Computational notebook: a nanobody against a DUF1971 domain-containing protein

The chemical problem at this site is a mixed surface. Nonpolar and aromatic side chains on the strands sit beside loops carrying acidic and polar groups. A binder has to cover the greasy part without stranding charge on it, and still offer the acids something suitable. The target is a DUF1971 domain-containing protein from Alphaproteobacteria, and the sequence used may be one domain of it. The binder is a nanobody, a single antibody domain that reaches its target mainly through three loops, CDR1 to CDR3. Every structure and every binding outcome here comes from computation, not from measurement, and any of them may be mistaken.

Target sequence: MLNTFPNNLVRYSETSVFNEDTVPEGLQRNHKTKPGVWAKAVVTRGSIDYILEDTPEDVLRVDAGNFALIEPEVPHHVRVTGEVTFQLEFYRAQNT

Starting binder sequence: EVQLVESGGGLVQAGGSLRLSCVASGITLRGRMHAWYRQPPGNERDWVATIGVKYIDYADSVKGRFTVSRDNAKNTLYLQMNSLEPEDTATYYCWDHWRDIWGQGTLVTVSS

Residues are numbered sequentially along each chain as shown. In the starting model, the binder's Met33 (CDR1) and Tyr55 (CDR2) cover the target's Pro6 and Trp38. Val53 and Lys54 (CDR2) lie along the target's Glu71 and Val74, while Trp95, His97 and Trp98 (CDR3) reach its Asn3, Thr4 and the strand around Leu69. This is the first running best.

1. When G52L + V53N + D100G is introduced into the running best, predicted binding to the target declines, and the running best stays. Before the change, binder Gly52 only grazes the target's Glu71. Val53 hydrogen-bonds to Glu71 through its backbone and rests on Glu71 and Val74, and Asp100 has no steady contact. The model gives no trustworthy placement for the candidate, so its new contacts are unknown. One possible reason is that polar Asn53 suits the target's nonpolar Val74 less well than valine does.

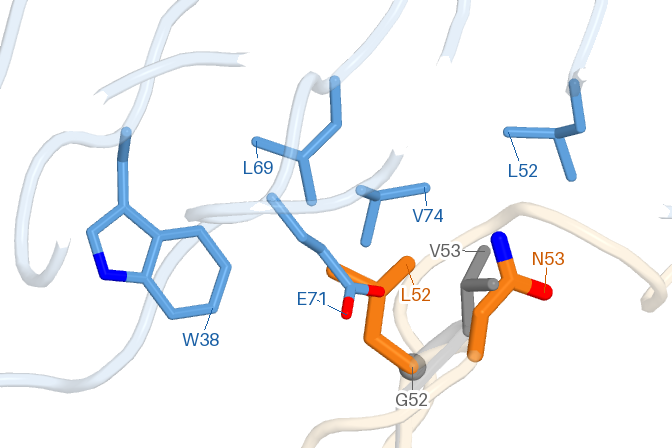
Close-up of V53N and G52L laid onto the earlier design's pose, with the old side chains gray, the new ones orange, and the target's Trp38, Leu52, Leu69, Glu71 and Val74 blue. Throughout, dashed lines are the polar contacts of just the one model drawn; the text follows the consensus of the predictions, so the two can differ.

2. The R30N + G52F + Y55F variant's affinity for the target is estimated to be close to that of the running best, which is kept. Binder Phe52 now covers the target's Thr4, Pro6, Trp38, Leu69 and Glu71, where glycine touched almost nothing. Phe55 keeps tyrosine's contacts with Pro6 and Trp38 and its backbone bond to Glu71. Asn30 loses Arg30's light touch on Asp58. The pose shifts, and binder Met33 leaves Trp38 for Thr4. That trade may offset some of what the new ring adds.

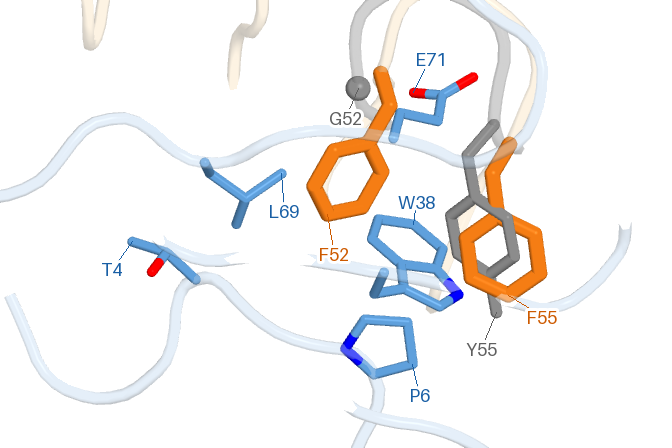
Close-up of Y55F and G52F, with the target's Thr4, Pro6, Trp38, Leu69 and Glu71.

3. Variant R30N + V53K + W98Y on the binder: predicted affinity is matched to the running best, so nothing is carried forward. Binder Lys53 forms a salt bridge with the target's Asp54 while keeping its backbone bond to Glu71 and its contact with Val74. Tyr98 stays on Leu60 and Ala68, as tryptophan did, and adds Leu69, with a side-chain hydrogen bond to that residue's backbone. Asn30 makes only light contacts. The contacts look richer, and they do not explain why the prediction stays level.

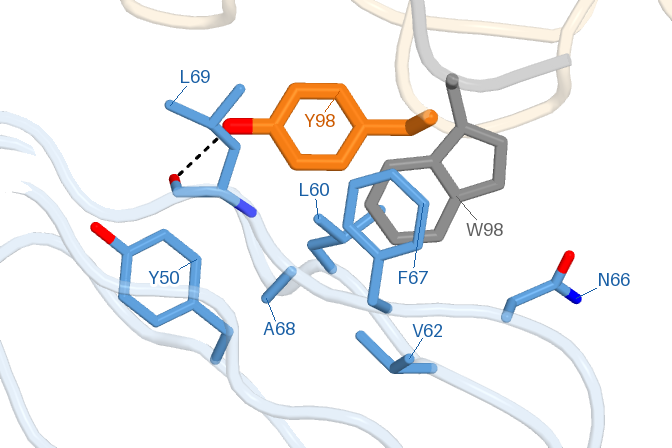
Close-up of W98Y, with the target's Tyr50, Leu60, Val62, Asn66, Phe67, Ala68 and Leu69.

4. When G52D + V53E + Y55P + H97L is introduced into the running best, predicted binding declines, and the running best stands. Binder Tyr55 had covered the target's Pro6 and Trp38, with a backbone bond to Glu71. His97 had touched Thr4, Phe67 and Leu69, with a side-chain bond to Thr4's backbone. The candidate's own pose is too uncertain to read. Asp52 and Glu53 both bring negative charge to the neighborhood of the target's Glu71, so repulsion is a plausible contributor.

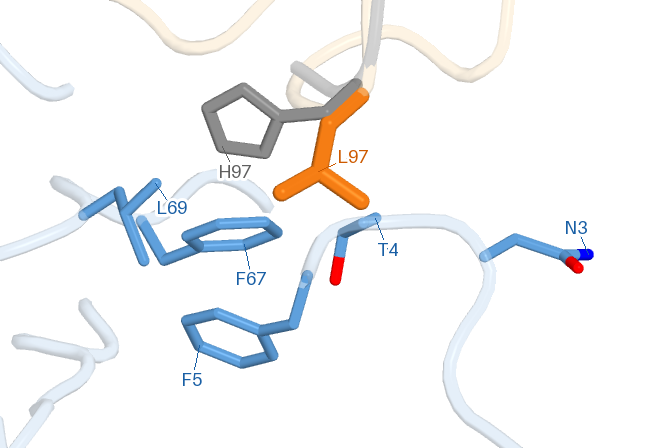
Close-up of H97L laid onto the earlier design's pose, with the target's Asn3, Thr4, Phe5, Phe67 and Leu69.

5. The M33L + K54R + H97Y variant's affinity is estimated to be higher than that of the running best, and all three mutations are carried forward. Lys54 had offered a backbone bond to the target's Glu71 and contact with Val74. Arg54 keeps both and adds a salt bridge with Asp54, a hydrogen bond to Thr55 and contact with Leu52. Tyr97 moves to Pro6, Asn7 and Leu9, with a side-chain bond to Leu9's backbone, while Leu33 keeps only Trp38. The pose shifts, bringing binder Arg30 and Arg32 into new hydrogen bonds. Arginine's added reach toward the acid may help, but the three mutations share the credit.

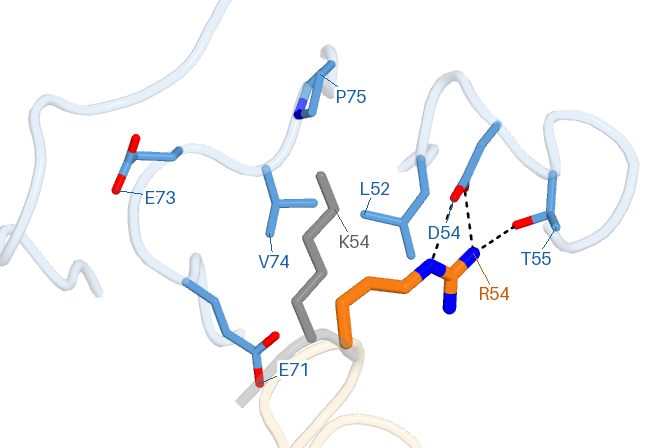
Close-up of K54R, with the target's Leu52, Asp54, Thr55, Glu71, Glu73, Val74 and Pro75.

6. Variant R30H + G31A + Y97L on the binder: predicted affinity is greatly decreased relative to the running best, which is retained. Binder Arg30 had a salt bridge with the target's Asp58, a side-chain bond to Val59's backbone and contact with Leu60. Gly31 brushed Leu60 and Leu69, and Tyr97 held its place around Leu9. No reliable pose shows what replaces these. Histidine is only partly charged near neutral pH, so it may hold Asp58 less firmly than arginine.

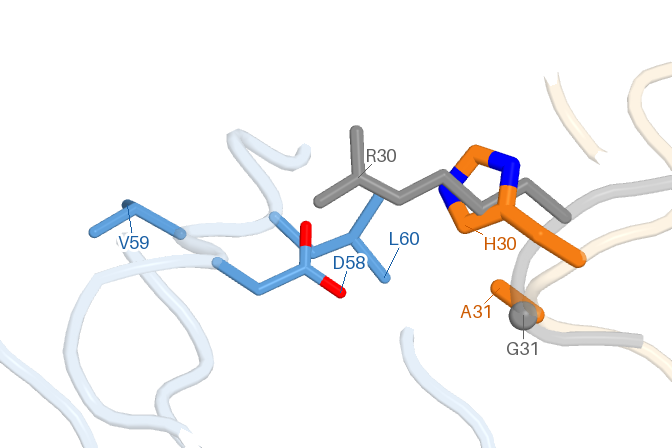
Close-up of R30H and G31A laid onto the earlier design's pose, with the target's Asp58, Val59 and Leu60.

7. When L33K + R54Y + W98I is introduced into the running best, binding is predicted to decline sharply, and none of the mutations is kept. Binder Leu33 had rested on the target's Trp38, and Arg54 had paired with Asp54. Trp98, since the pose shift, had covered Leu9, Lys40, Phe67, Leu69 and Tyr91. The model cannot place the new side chains with confidence. Lysine at 33 probably sets a charge against a largely nonpolar surface, though the other two changes may matter as much.

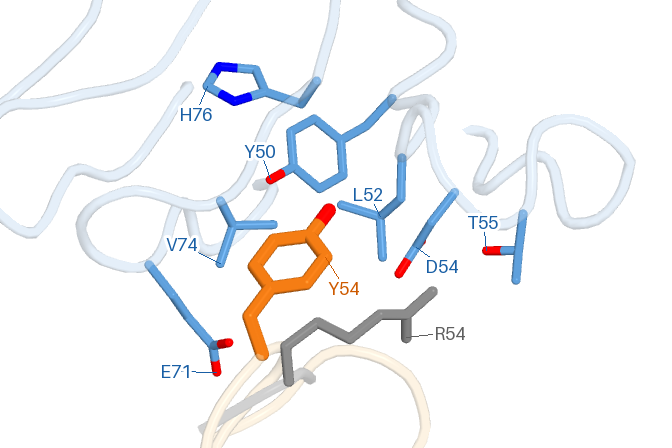
Close-up of R54Y laid onto the earlier design's pose, with the target's Tyr50, Leu52, Asp54, Thr55, Glu71, Val74 and His76.

8. The V53H + Y55L + W98F variant's affinity is estimated to be far lower than that of the running best, which carries on unchanged. Binder Val53 had packed against the target's Leu52 and Glu71, and Tyr55 against Phe5 and Trp38, each with a backbone bond to Glu71. Trp98 had its broad nonpolar contact. The new interface is unresolved. Leucine at 55 removes an aromatic ring that faced two aromatic target residues, which is one likely cost among three changes.

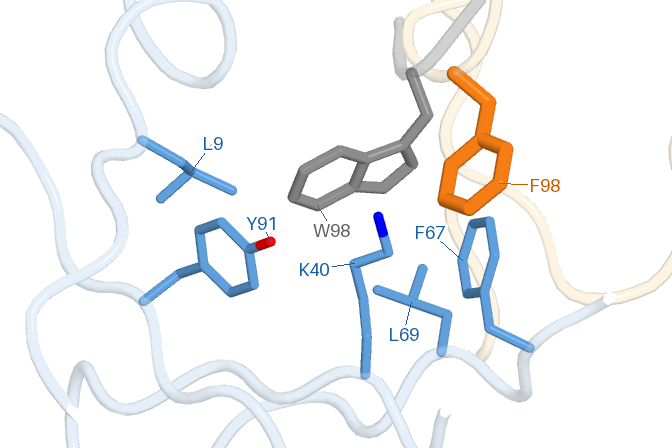
Close-up of W98F laid onto the earlier design's pose, with the target's Leu9, Lys40, Phe67, Leu69 and Tyr91.

9. Variant R30K + R54Y + Y55F on the binder: predicted affinity is decreased relative to the running best, so the mutations are dropped. This time the pose is readable, and it has shifted. Binder Lys30 pairs with the target's Asp54 instead of Asp58, which Arg32 now takes. Tyr54 keeps the backbone bond to Glu71 and touches Glu73 and Val74, but loses Asp54 and Thr55. Phe55 covers Pro6 and Trp38 without its former backbone bond. Uncharged Tyr54 cannot replace arginine's salt bridge, which may account for part of the loss.

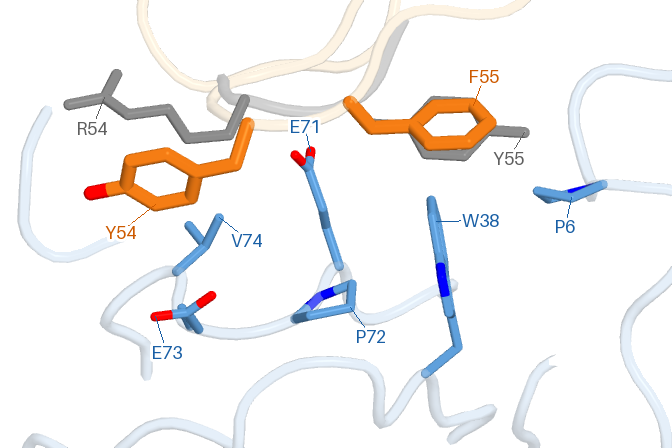
Close-up of R54Y and Y55F, with the old binder laid onto the new pose and the target's Pro6, Trp38, Glu71, Pro72, Glu73 and Val74.

10. When R54K + W98R + R99K is introduced into the running best, predicted binding declines, and the running best holds its place. Binder Lys54 keeps the backbone bond to the target's Glu71 and the contact with Val74, but not arginine's links to Asp54 and Thr55. Arg98 touches only Leu60, where tryptophan had covered five residues. Residue 99 has no steady contact before or after. The pose shifts, and Arg30 gains a salt bridge with Glu57 while losing its bond to Val59's backbone. Since lysine is also positive, charge alone may not be enough at 54.

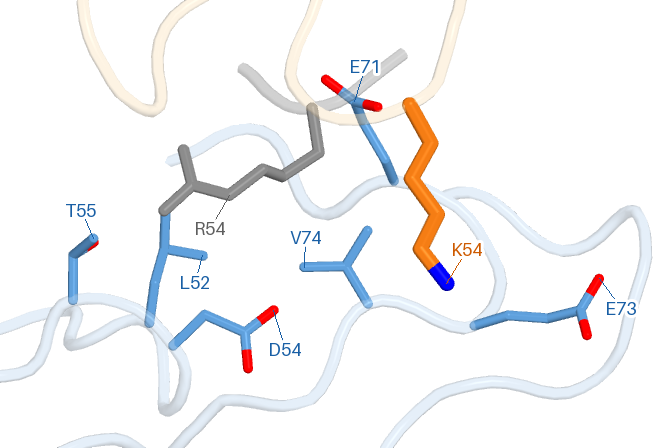
Close-up of R54K, with the target's Leu52, Asp54, Thr55, Glu71, Glu73 and Val74.

11. The V53P + Y97N + W98F variant's affinity is estimated to be far lower than that of the running best, which is kept. Binder Val53 had its backbone bond to the target's Glu71, and Tyr97 covered Pro6, Asn7 and Leu9. Trp98 lay over the neighboring nonpolar strand. With no dependable pose, the new contacts cannot be described. Asparagine at 97 is small and polar, so it probably covers Pro6 and Leu9 less well than tyrosine.

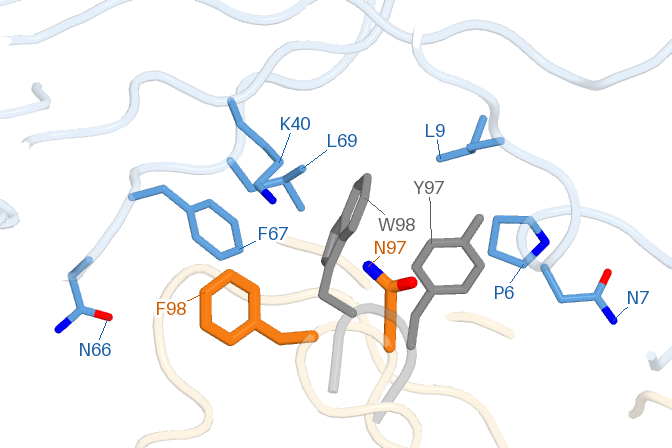
Close-up of W98F and Y97N laid onto the earlier design's pose, with the target's Pro6, Asn7, Leu9, Lys40, Asn66, Phe67 and Leu69.

12. Variant G52E + R54L + Y55K + Y97D on the binder: predicted affinity is greatly decreased relative to the running best, and all four mutations are discarded. They replace a glycine that grazes the target's Glu71, the arginine paired with Asp54, the tyrosine on Phe5 and Trp38, and the tyrosine near Leu9. The model leaves the candidate's placement open. Glu52 adds negative charge near Glu71 just as Leu54 removes a positive one, a poor electrostatic match that may contribute.

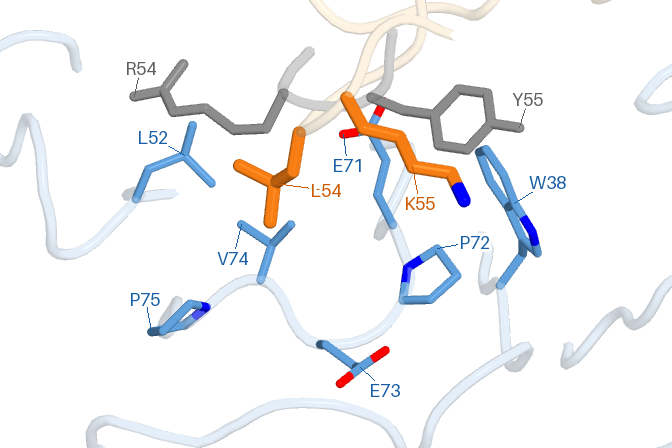
Close-up of R54L and Y55K laid onto the earlier design's pose, with the target's Trp38, Leu52, Glu71, Pro72, Glu73, Val74 and Pro75.

13. When L33I + R54N + Y55K is introduced into the running best, binding is predicted to fall steeply, and the running best remains. Binder Leu33 and Tyr55 had shared the target's Trp38, Tyr55 also reaching Phe5, while Arg54 had joined Asp54, Thr55 and Glu71. No settled pose emerges for the replacements. Leucine to isoleucine is a mild change in chemistry. Asparagine at 54, by contrast, gives up the charge that paired with Asp54, a likelier source of trouble, though the test does not separate them.

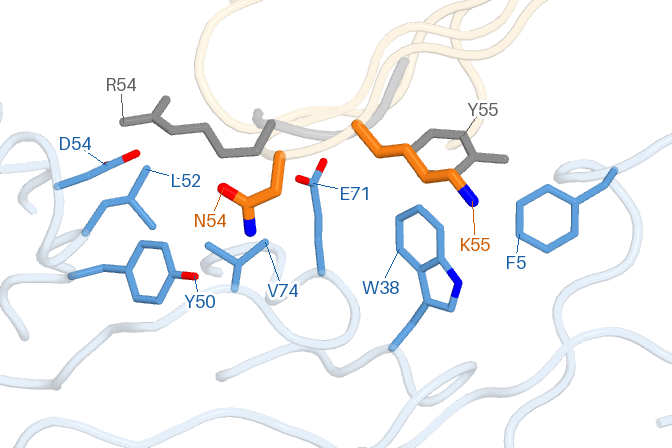
Close-up of R54N and Y55K laid onto the earlier design's pose, with the target's Phe5, Trp38, Tyr50, Leu52, Asp54, Glu71 and Val74.

14. The G31L + Y55V + Y97M variant's affinity is estimated to be far lower than that of the running best, so nothing changes. Binder Gly31 had only brushed the target's Leu60 and Leu69. Tyr55 had covered Phe5 and Trp38, and Tyr97 had covered Pro6, Asn7 and Leu9. The resulting arrangement is not predicted with confidence. Methionine is nonpolar like much of this surface, but it lacks the hydroxyl with which Tyr97 could bond to Leu9's backbone, which may be part of the cost.

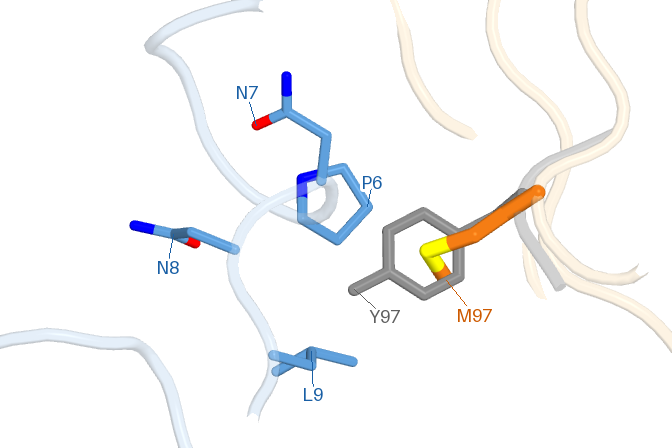
Close-up of Y97M laid onto the earlier design's pose, with the target's Pro6, Asn7, Asn8 and Leu9.

15. Variant R32Y + G52H + V53W + R54Y on the binder: predicted affinity is greatly decreased relative to the running best, which stays in place. Binder Arg32 had hydrogen-bonded to the target's Asn66 and to Phe67's backbone, and Arg54 had held Asp54 and Thr55. Val53 had rested on Leu52 and Glu71, beside the barely engaged Gly52. The candidate's interface cannot be read reliably. Two positive charges disappear near a target surface that carries several acids, which plausibly hurts.

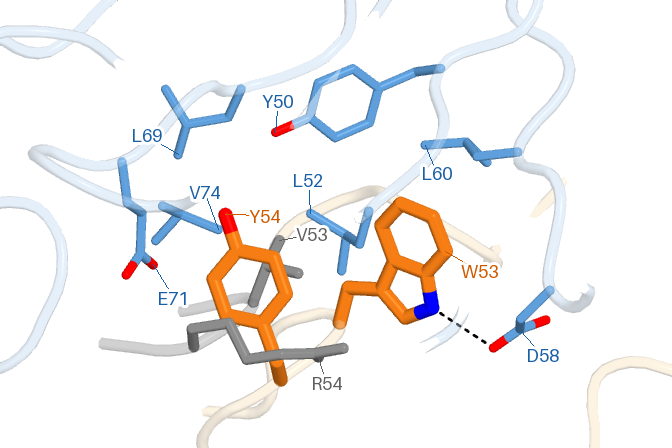
Close-up of R54Y and V53W, with the target's Tyr50, Leu52, Asp58, Leu60, Leu69, Glu71 and Val74.

16. When L33M + R54F + W95D is introduced into the running best, predicted binding declines, and the mutations go no further. Binder Met33 keeps the target's Trp38 and adds Leu69. Phe54 retains the backbone bond to Glu71 and contact with Val74, but loses Asp54 and Thr55. Asp95 has no steady contact, where tryptophan had lightly touched Asn7. In the shifted pose, Arg30 also loses its salt bridge with Asp58. With both arginine pairings gone, weaker charge matching is a reasonable inference, despite some new nonpolar contacts.

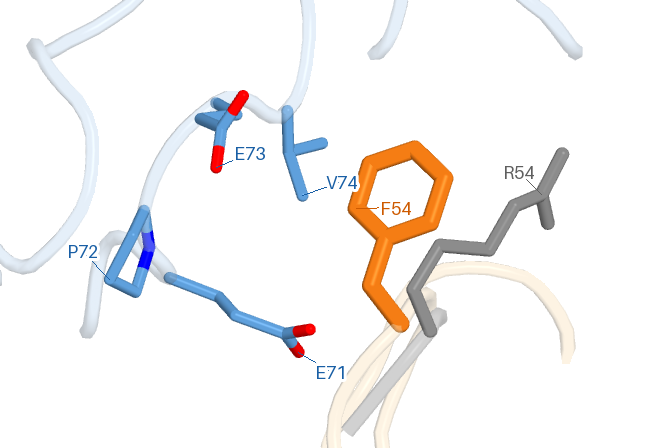
Close-up of R54F, with the old binder laid onto the new pose and the target's Glu71, Pro72, Glu73 and Val74.

17. The G31F + T50F + W98N variant's affinity is estimated to be far higher than that of the running best, and all three mutations are carried forward. Binder Phe31 covers the target's Tyr50, Leu52, Asp58 and Leu60, where glycine barely reached. Phe50 covers Phe5 and Pro6, up from threonine's slight touch on Phe5. Asn98 keeps only Phe67 of tryptophan's five contacts, while Tyr97 now meets Lys40 and Leu69. Two added aromatic rings over nonpolar residues probably outweigh the contacts lost, but the mutations were not tested apart.

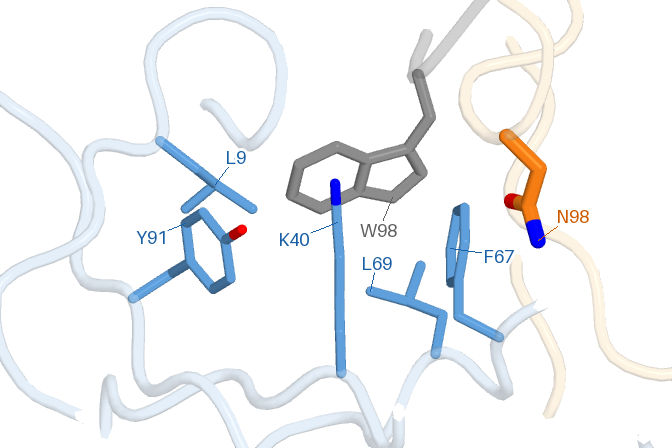
Close-up of W98N, with the target's Leu9, Lys40, Phe67, Leu69 and Tyr91.

18. Variant H34N + D57N + R99K + D100N on the binder: predicted affinity is increased relative to the running best, and this candidate replaces it. Binder residues 34, 99 and 100 have no steady target contact before or after. Asp57 had none either, but Asn57 now packs against the target's Asn3. A neutral polar side chain should suit that polar neighbor, yet one small contact hardly explains the whole gain, and the contribution of the other three mutations is unknown.

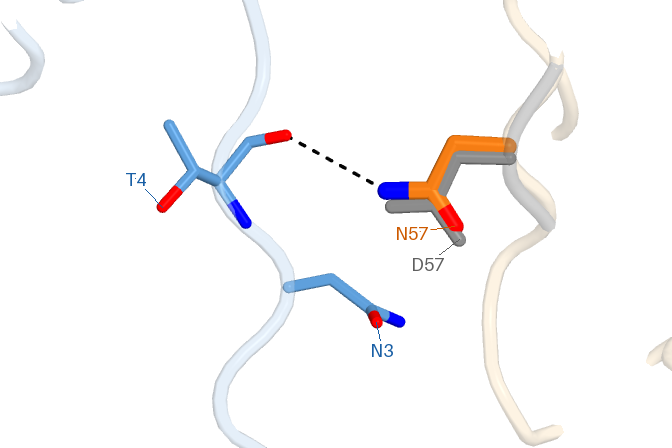
Close-up of D57N, with the target's Asn3 and Thr4.

19. When R30K + Y55T + Y97A is introduced into the running best, binding is predicted to decline sharply, and the running best is retained. Binder Lys30 keeps the salt bridge with the target's Asp58. Thr55 keeps Trp38 and the backbone bond to Glu71, and adds a side-chain bond to Glu71, but loses Pro6 and the bond to Thr4's backbone. Ala97 gives up Lys40 and Leu69 and only skims Phe67. The pose shifts, and binder Trp47 and Phe50 both leave Phe5. Replacing two tyrosines with small side chains probably strips away too much nonpolar cover.

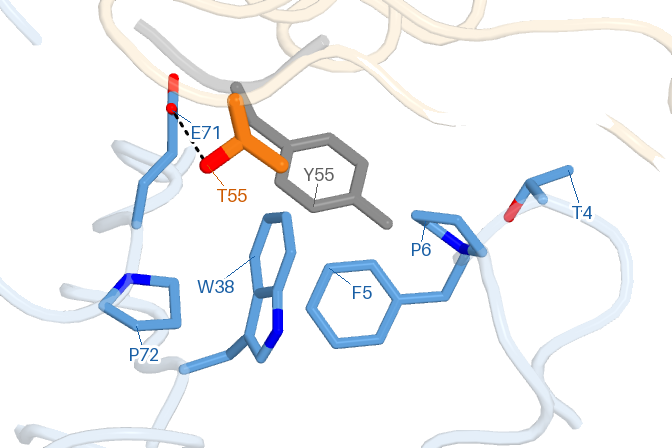
Close-up of Y55T, with the target's Thr4, Phe5, Pro6, Trp38, Glu71 and Pro72.

The overall best is therefore the candidate from paragraph 18, predicted to bind far better than the starting design, with a confidently modelled interface.

Final binder sequence: EVQLVESGGGLVQAGGSLRLSCVASGITLRFRLNAWYRQPPGNERDWVAFIGVRYINYADSVKGRFTVSRDNAKNTLYLQMNSLEPEDTATYYCWDYNKNIWGQGTLVTVSS

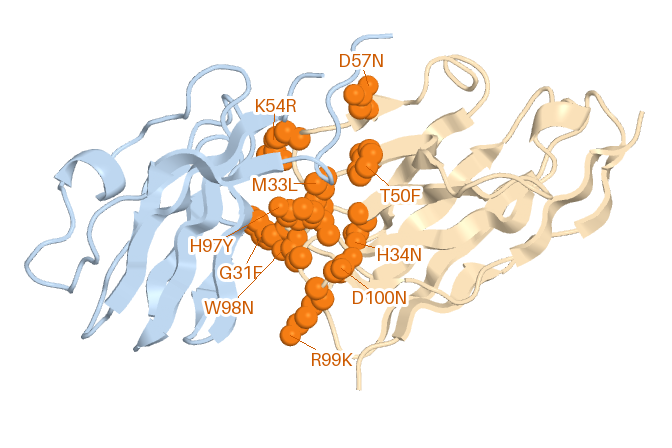
The whole final complex, with the target pale blue, the binder pale orange, and the side chains that differ from the start shown as orange spheres.

What this target wants from a binder, as far as the predictions go, is nonpolar and aromatic cover over its center with positive charge at its acidic edge. For the cover, they favor leucine at binder position 33, phenylalanine at 31 and 50, and tyrosine at 55 and 97. Phe31 and Phe50 arrived together with W98N, so their separate worth is unknown. At 55, phenylalanine held level in the starting design, but no replacement improved on tyrosine.

At the edge, Arg54 is the most consistent signal. It meets the target's Asp54 and Thr55, and every candidate that replaced it fell, lysine included, though always alongside other mutations. Arg30 pairs with Asp58. Lysine can make the same pairing, but it appeared only in losing combinations. Val53 contributes a backbone bond to Glu71 and a modest nonpolar side chain. Lysine there held level in the starting design, and no replacement did better.

Some positions stay open. Asn98 belongs to the best design, but tryptophan served earlier versions, so its own effect is unsettled. Asn57 gains a contact with the target's Asn3, yet shares its credit with three other changes. Gly52 was never bettered.

The predictions advise against acids at 52 and 53, close to the target's Glu71, against giving up the arginine at 54, and against trading the tyrosines at 55 and 97 for small or charged side chains. Most of these warnings come from combined mutations, so single changes would be the fairest next test.